The target is a STAS domain-containing protein from Magnetospirillum.

Target sequence: MDGGIVICLTGRVDYAAVGSFTSIIETAQELSPKRLLVDMTQVSGIDSVGFGLMIMLREALPTAQIVLSGAEGVAKRLLGLFDASSLFEIRE

Starting nanobody binder, numbered sequentially like the target: QVQLVESGGGVVQAGGSLRLSCAASGSISGISTLAWYRQAPGNVRRLVAAIRVGDDSTNYEDSVRGRFTISRDNAENTVSLQMNSLKPEDTAIYYCNVGWGSPNFRYVIQSWGQGTQVTVSS

The two are predicted to dock like this:
């Protein structure tokens, strides 16, 4: 966390998030972080479109370490169903 | 990479003053907001003061309004917090924060400093 870049997500990560999430990806690319924490503590849900946006983030920053942190409840379960640990480091 | 270095923390008696500074370096283009947060033991990290790049509009937590002043210096890429009339309840770790994006986005990018301890003794 210290000195690193944190993406804070609030609410649902689904088709309605496409514009906002792609804007976040573009900014993250300009910052060119080596390590990126995605704070999911405020995420209420994620679907397959939303996970597609997360795959776009992975692909946009191919050398960065990306940690997904703090997912709870339904969101945590859906990350498991999508096999998120194959693409991201998962932190409880 | 963005690096934030805080300074100015310490121990002071109630009624005293401290000035915190935070120097930002590295990939800092596009920063829209600079802020100070604080976290007292056993509590969540809370906003103390924020300043928006561009128009320098400020926002303060109610308990510090009139006592604390946030300011920034473009030439040195620094944000400062002047803390006057300090009270024991101001004791906390103070964190520098910079943000990219609008407050009206549900998705924001932030970077945090390591924090500096402020202790106000009675």
């Amino acid at each position: 966390m210290d000195g690193g870049i944190v993406i804070c997500l609030t609410g649902r990560v689904d088709y309605a998030a496409v514009g906002s999430f792609t804007s976040i990806i573009e900014t993250a690319q300009e910052l060119s972080p080596k390590r990126l924490l995605v704070d999911m503590t405020q995420v209420s849900g994620i679907d397959s479109v939303g996970f597609g946006l997360m795959i776009m983030l992975r692909e946009a920053l191919p050398t960065a370490q990306i940690v997904l942190s703090g997912a709870e409840g339904v969101a945590k379960r859906l990350l498991g169903l999508f096999d998120a640990s194959s693409l991201f480091e998962i932190r409880e | 990479q963005v690096q934030l270095v805080e300074s100015g923390g310490g121990v002071v008696q109630a009624g005293g003053s401290l000035r915190l500074s935070c120097a930002a370096s590295g990939s800092i283009s596009g920063i829209s907001t600079l802020a100070w947060y604080r976290q007292a033991p056993g509590n969540v990290r809370r906003l103390v003061a924020a300043i928006r790049v561009g128009d320098d509009s400020t926002n303060y937590e109610d308990s510090v309004r009139g006592r604390f002043t946030i300011s920034r210096d473009n030439a040195e890429n620094t944000v400062s917090l002047q803390m006057n009339s300090l009270k024991p309840e101001d004791t906390a770790i103070y964190y520098c924060n910079v943000g990219w994006g609008s407050p009206n986005f549900r998705y924001v990018i932030q970077s945090w400093g390591q924090g500096t301890q402020v202790t106000v003794s009675s």

All structures and binding effects here are computed, not measured.

Q: In the binder's CDR3 loop, R106 rests against target T10 and shares a backbone hydrogen bond with it. Is R106Y predicted to be affinity-enhancing, affinity-reducing or affinity-neutral?

A: Strongly affinity-reducing in the prediction. The variant has no reliable bound position, perhaps because a rigid ring fits beside target T10 less easily than flexible arginine. The starting design remains the current lead.

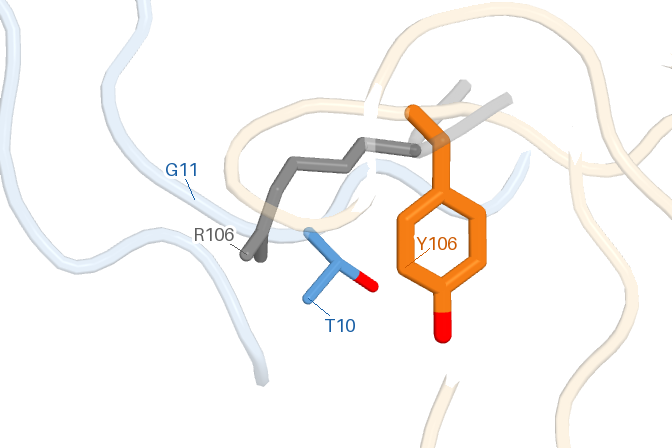
R106Y beside target T10 and G11, with the old side chain gray, the new one orange and target residues blue. These views use one predicted model apiece and draw its polar contacts as dashes; the text goes by what most predictions agree on, which may be fewer bonds.

Q: Binder Y107, in CDR3, touches target L9, A17, S20, F21 and I24 and hydrogen-bonds to the R12 backbone. Should Y107W make the binder stick better?

A: No, predicted binding is worse. Tryptophan keeps only target L9, S20 and I24 and loses the hydrogen bond. Its larger ring probably fits poorly between strand and helix.

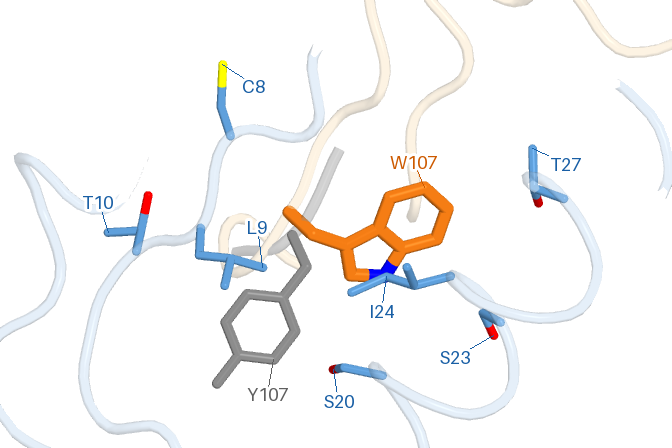
Y107W with target L9, S20 and I24.

Q: Binder W100, in CDR3, lies against target helix residues T27 and L31. Would W100F be a stronger or weaker candidate?

A: Much weaker, the prediction suggests. No dependable complex emerges, so the cause is uncertain, but the smaller ring may cover too little of the helix.

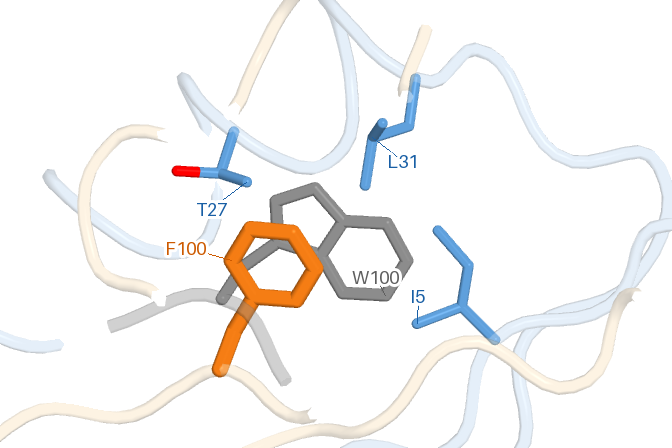
W100F with target I5, T27 and L31.

Q: Binder I109, in CDR3, nestles among target I5, I24, T27 and A28. Does I109M reduce predicted binding?

A: Yes, computed binding falls. Methionine gains target I7 but loses A28, while binder Y107 loses target F21. Compact, branched isoleucine may suit this largely hydrophobic patch better than a flexible chain.

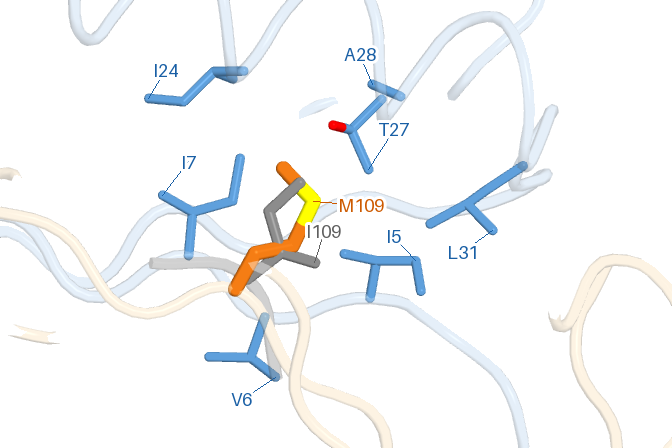
I109M with target I5, I7, I24, T27 and A28.

Q: Binder W100 covers target T27 and L31, while Q110, also in CDR3, pairs its backbone with that of target V6. Does W100I+Q110E hurt modelled binding?

A: Yes, it is predicted to hurt badly, leaving no trustworthy bound arrangement. Losing the broad ring may matter, as W100F suggests, but the new charge could also contribute.

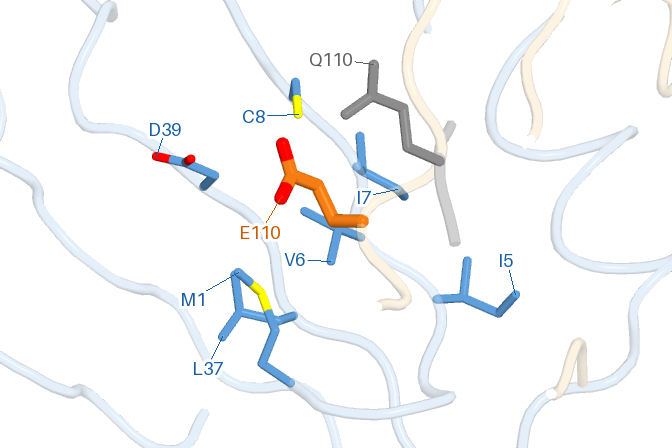
Q110E, overlaid on the earlier design's pose, near target V6, C8, L37 and D39.

Q: Binder F105, in CDR3, has no steady target contact, whereas Y107 lies between target L9 and the helix. How would you categorise the predicted effect of F105I+Y107G?

A: Affinity-reducing, by computation, with no reliable contacts to inspect. Glycine may loosen the loop, though the two mutations cannot be judged separately.

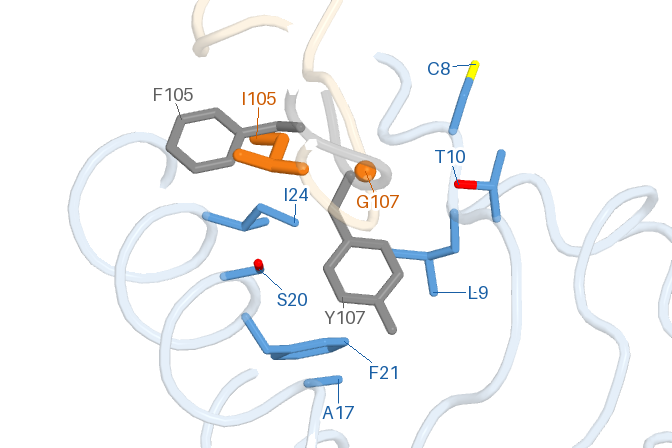
F105I+Y107G with target L9, A17, S20, F21 and I24.

Q: Binder I109 touches target I5, I24, T27 and A28, and Q110 bonds to the target V6 backbone. In your view, should I109F+Q110V improve binding?

A: No, predicted binding is far worse, and the binder's placement is uncertain. Phenylalanine might crowd the space isoleucine fills, but valine may share the blame.

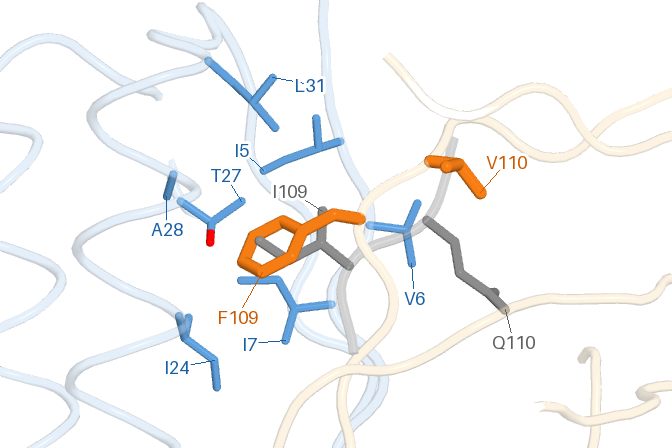
I109F+Q110V with target I5, V6, I24, T27 and A28.

Q: Binder N104, in CDR3, makes no consistent target contact. Would N104D be a stronger or weaker candidate than the current lead, still the starting design?

A: Stronger, as modelled, and it becomes the current lead. D104 hydrogen-bonds to target S20, binder S102 also reaches S20, and binder I109 gains target L31. The carboxylate may anchor the loop by accepting a bond from the serine hydroxyl.

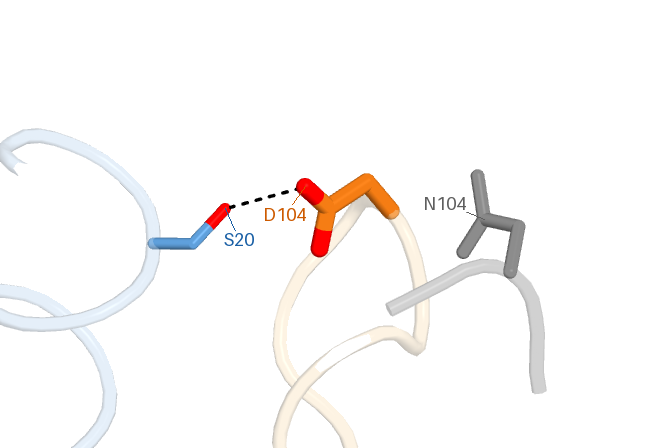
N104D with target S20.

Q: With D104 in place, binder R106 retains its backbone bond to target T10. Does R106Y reduce predicted binding in this setting?

A: Yes, computed binding drops sharply, again without a credible bound position. The repeat suggests that the side chain matters even where the listed bond uses the backbone.

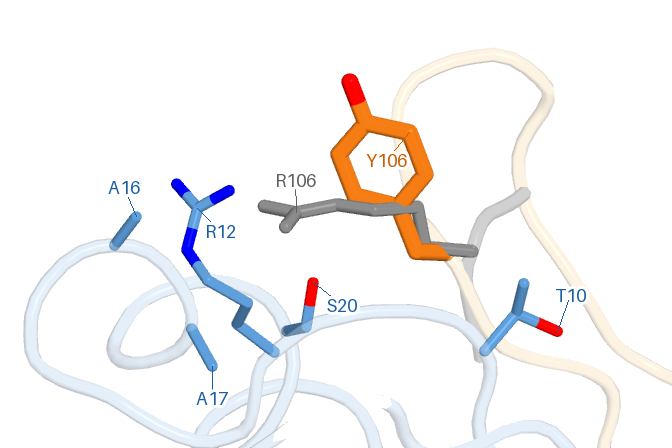
R106Y with target T10, R12, A16, A17 and S20.

Q: Binder Y107 still touches target L9, A17, S20, F21 and I24 and bonds to the R12 backbone. Is Y107A expected to hurt binding?

A: No, predicted binding is essentially unchanged, and the current lead stays. Alanine touches only target I24. Binder S102 and D104 lose their helix contacts, while binder Q110 gains target C8. The contacts do not explain this tolerance, but tyrosine apparently contributes less than its many neighbours imply.

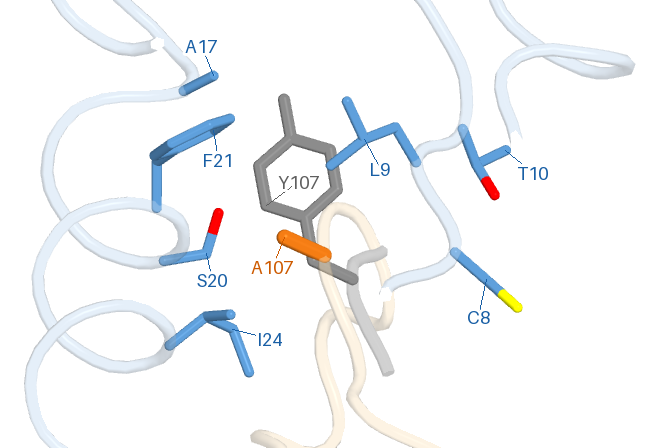
Y107A with target L9, A17, S20, F21 and I24.

Q: Binder I31, in CDR1, has no steady target contact, and Q110 pairs with the target V6 backbone. Is I31A+Q110H predicted to enhance, reduce or preserve affinity?

A: It enhances predicted affinity, and both mutations are carried forward. H110 keeps the backbone bond, A31 makes no lasting contact, and binder S27 and I109 lose target L31. These contacts do not account for the gain, and neither mutation can be credited alone.

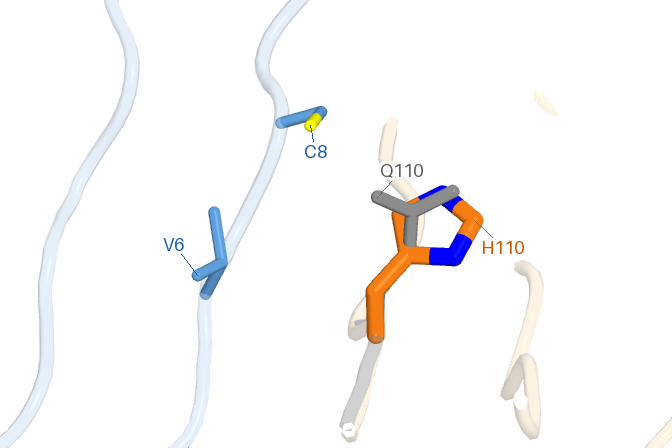
Q110H with target V6 and C8.

Q: Binder I28 in CDR1 and G99, G101 and F105 in CDR3 all lack steady target contacts. Should I28L+G99A+G101I+F105G make the binder stick better?

A: Yes, modelled binding improves, and all four join the current lead. None engages the target steadily, but binder P103 now touches target S20, D104 adds a bond from its backbone to S20, and R106 bonds to the target R12 backbone. Binder I109 loses target I5. Together, the mutations may reshape CDR3 by changing where it can bend.

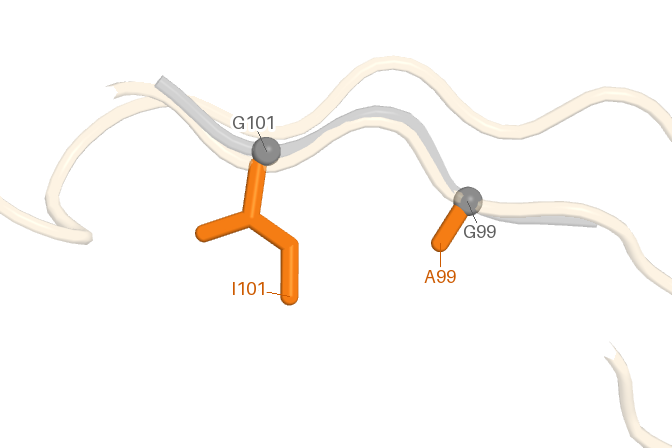
G99A+G101I, with no target residue near enough to draw.

Q: Binder R106 bonds to the backbones of target T10 and R12, and H110 to that of target V6. Would R106Q+H110L be a stronger or weaker candidate?

A: Far weaker, in the prediction. Q106 keeps both partners and adds contacts with target T10, and L110 keeps the V6 bond. However, target S20 loses its contact with binder P103 and its bond to the D104 backbone. A poorer fit against the helix may outweigh the additions, though either mutation could be responsible.

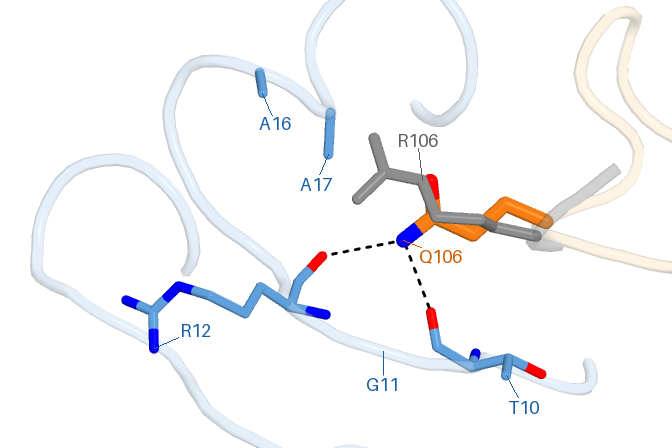
R106Q with target T10, G11 and R12.

Q: In CDR3, binder S102 sits against target S20 and I24, while S111 only grazes target G4 and I5. Does S102G+S111D reduce computed binding?

A: Yes, the predicted loss is large, and no convincing complex forms. Glycine may remove support at the helix, or aspartate may be unwelcome near hydrophobic target I5.

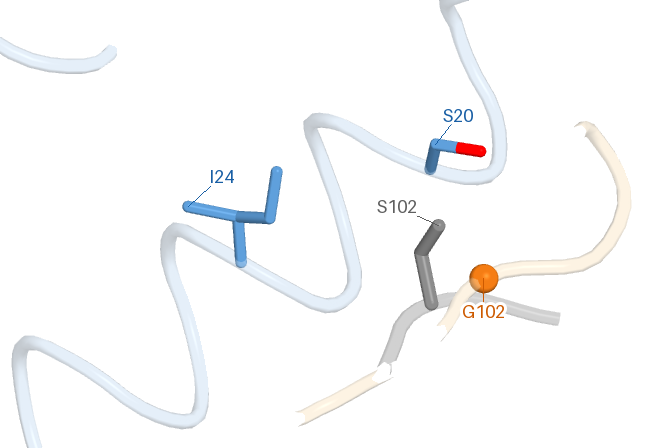
S102G with target S20 and I24.

Q: Binder D104 hydrogen-bonds to target S20 through both backbone and side chain. Does D104N, which restores the starting residue, hurt predicted binding?

A: No, it is predicted to help, and this variant becomes the current lead. N104 keeps that bonding and also presses against target S20. Binder P103 gains target S23, R106 regains packing against target T10, and I109 recovers target I5. Since aspartate is favored earlier, the preference probably depends on the surrounding loop, whose altered shape may now suit the neutral amide.

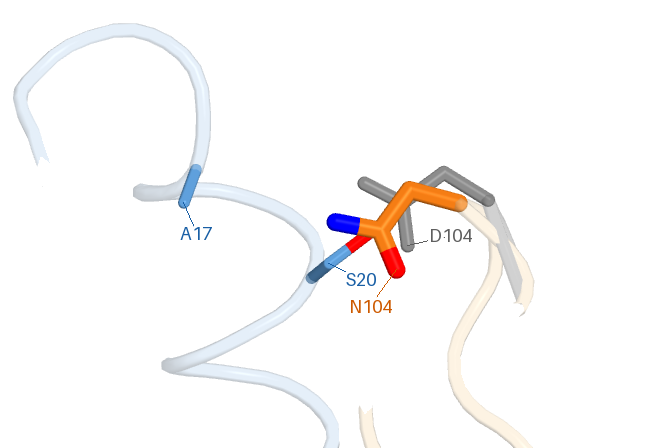
D104N with target A17 and S20.

Q: Binder S102 touches target S20 and I24, while N104, R106 and H110 hydrogen-bond to target S20, T10 and V6, respectively. How would you categorise the predicted effect of S102D+N104L+R106T+H110M?

A: Strongly affinity-reducing, as computed, so the current lead stands. D102 adds a bond to target S20 and M110 keeps target V6, but L104 scarcely reaches S20. T106 still bonds to target T10, though no longer backbone to backbone. Binder P103 loses target S20 and S23, and Y107 loses target V13. Leucine's inability to hydrogen-bond through its side chain and the disrupted strand pairing are plausible causes, but neither is isolated.

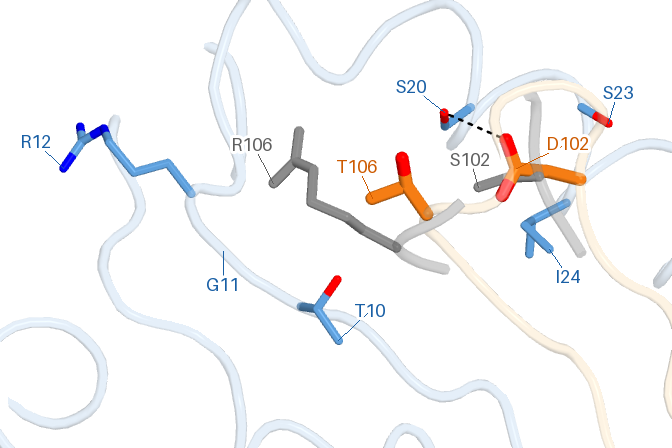
S102D+R106T with target T10, R12, S20, S23 and I24.

Q: Which design is best overall?

A: The variant carrying I28L+I31A+G99A+G101I+F105G+Q110H, with position 104 back to asparagine. It is predicted to bind far better than the start, and its interface is modelled with confidence.

Final sequence: QVQLVESGGGVVQAGGSLRLSCAASGSLSGASTLAWYRQAPGNVRRLVAAIRVGDDSTNYEDSVRGRFTISRDNAENTVSLQMNSLKPEDTAIYYCNVAWISPNGRYVIHSWGQGTQVTVSS

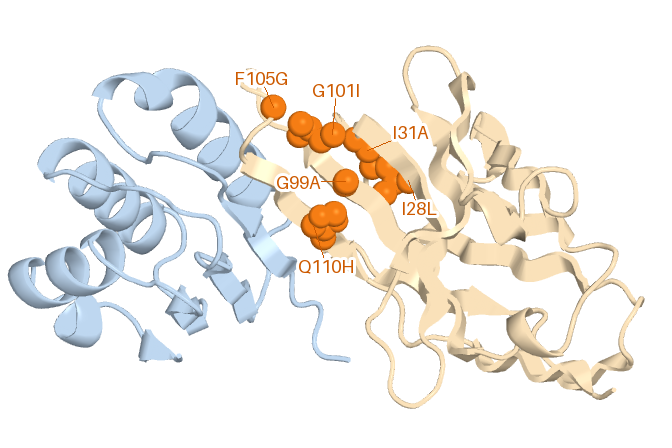
The whole final complex, with the target pale blue, the binder pale orange and side chains that differ from the start as orange spheres.

Q: What does this target want from a binder?

A: The predictions favor a CDR3 that runs along a target strand while covering the neighbouring helix. The backbones of binder R106, V108 and H110 pair with target T10, C8 and V6. Arginine is preferred at 106, and histidine or glutamine works at 110. Against the helix, the predictions favor broad tryptophan at binder 100 and branched isoleucine at 109. Binder 107 accepts tyrosine or, in the one setting tried, alanine.

Around target S20, they favor small binder residues S102 and P103 and a hydrogen-bonding side chain at 104, asparagine or aspartate according to the loop. Positions without target contacts can also help as a group, probably by shaping that loop.

The predictions argue against tyrosine at binder 106, tryptophan at 107, phenylalanine at 100 and methionine at 109. Glycine at 102 or 107 and leucine at 104 also look risky, although they appear only alongside other mutations.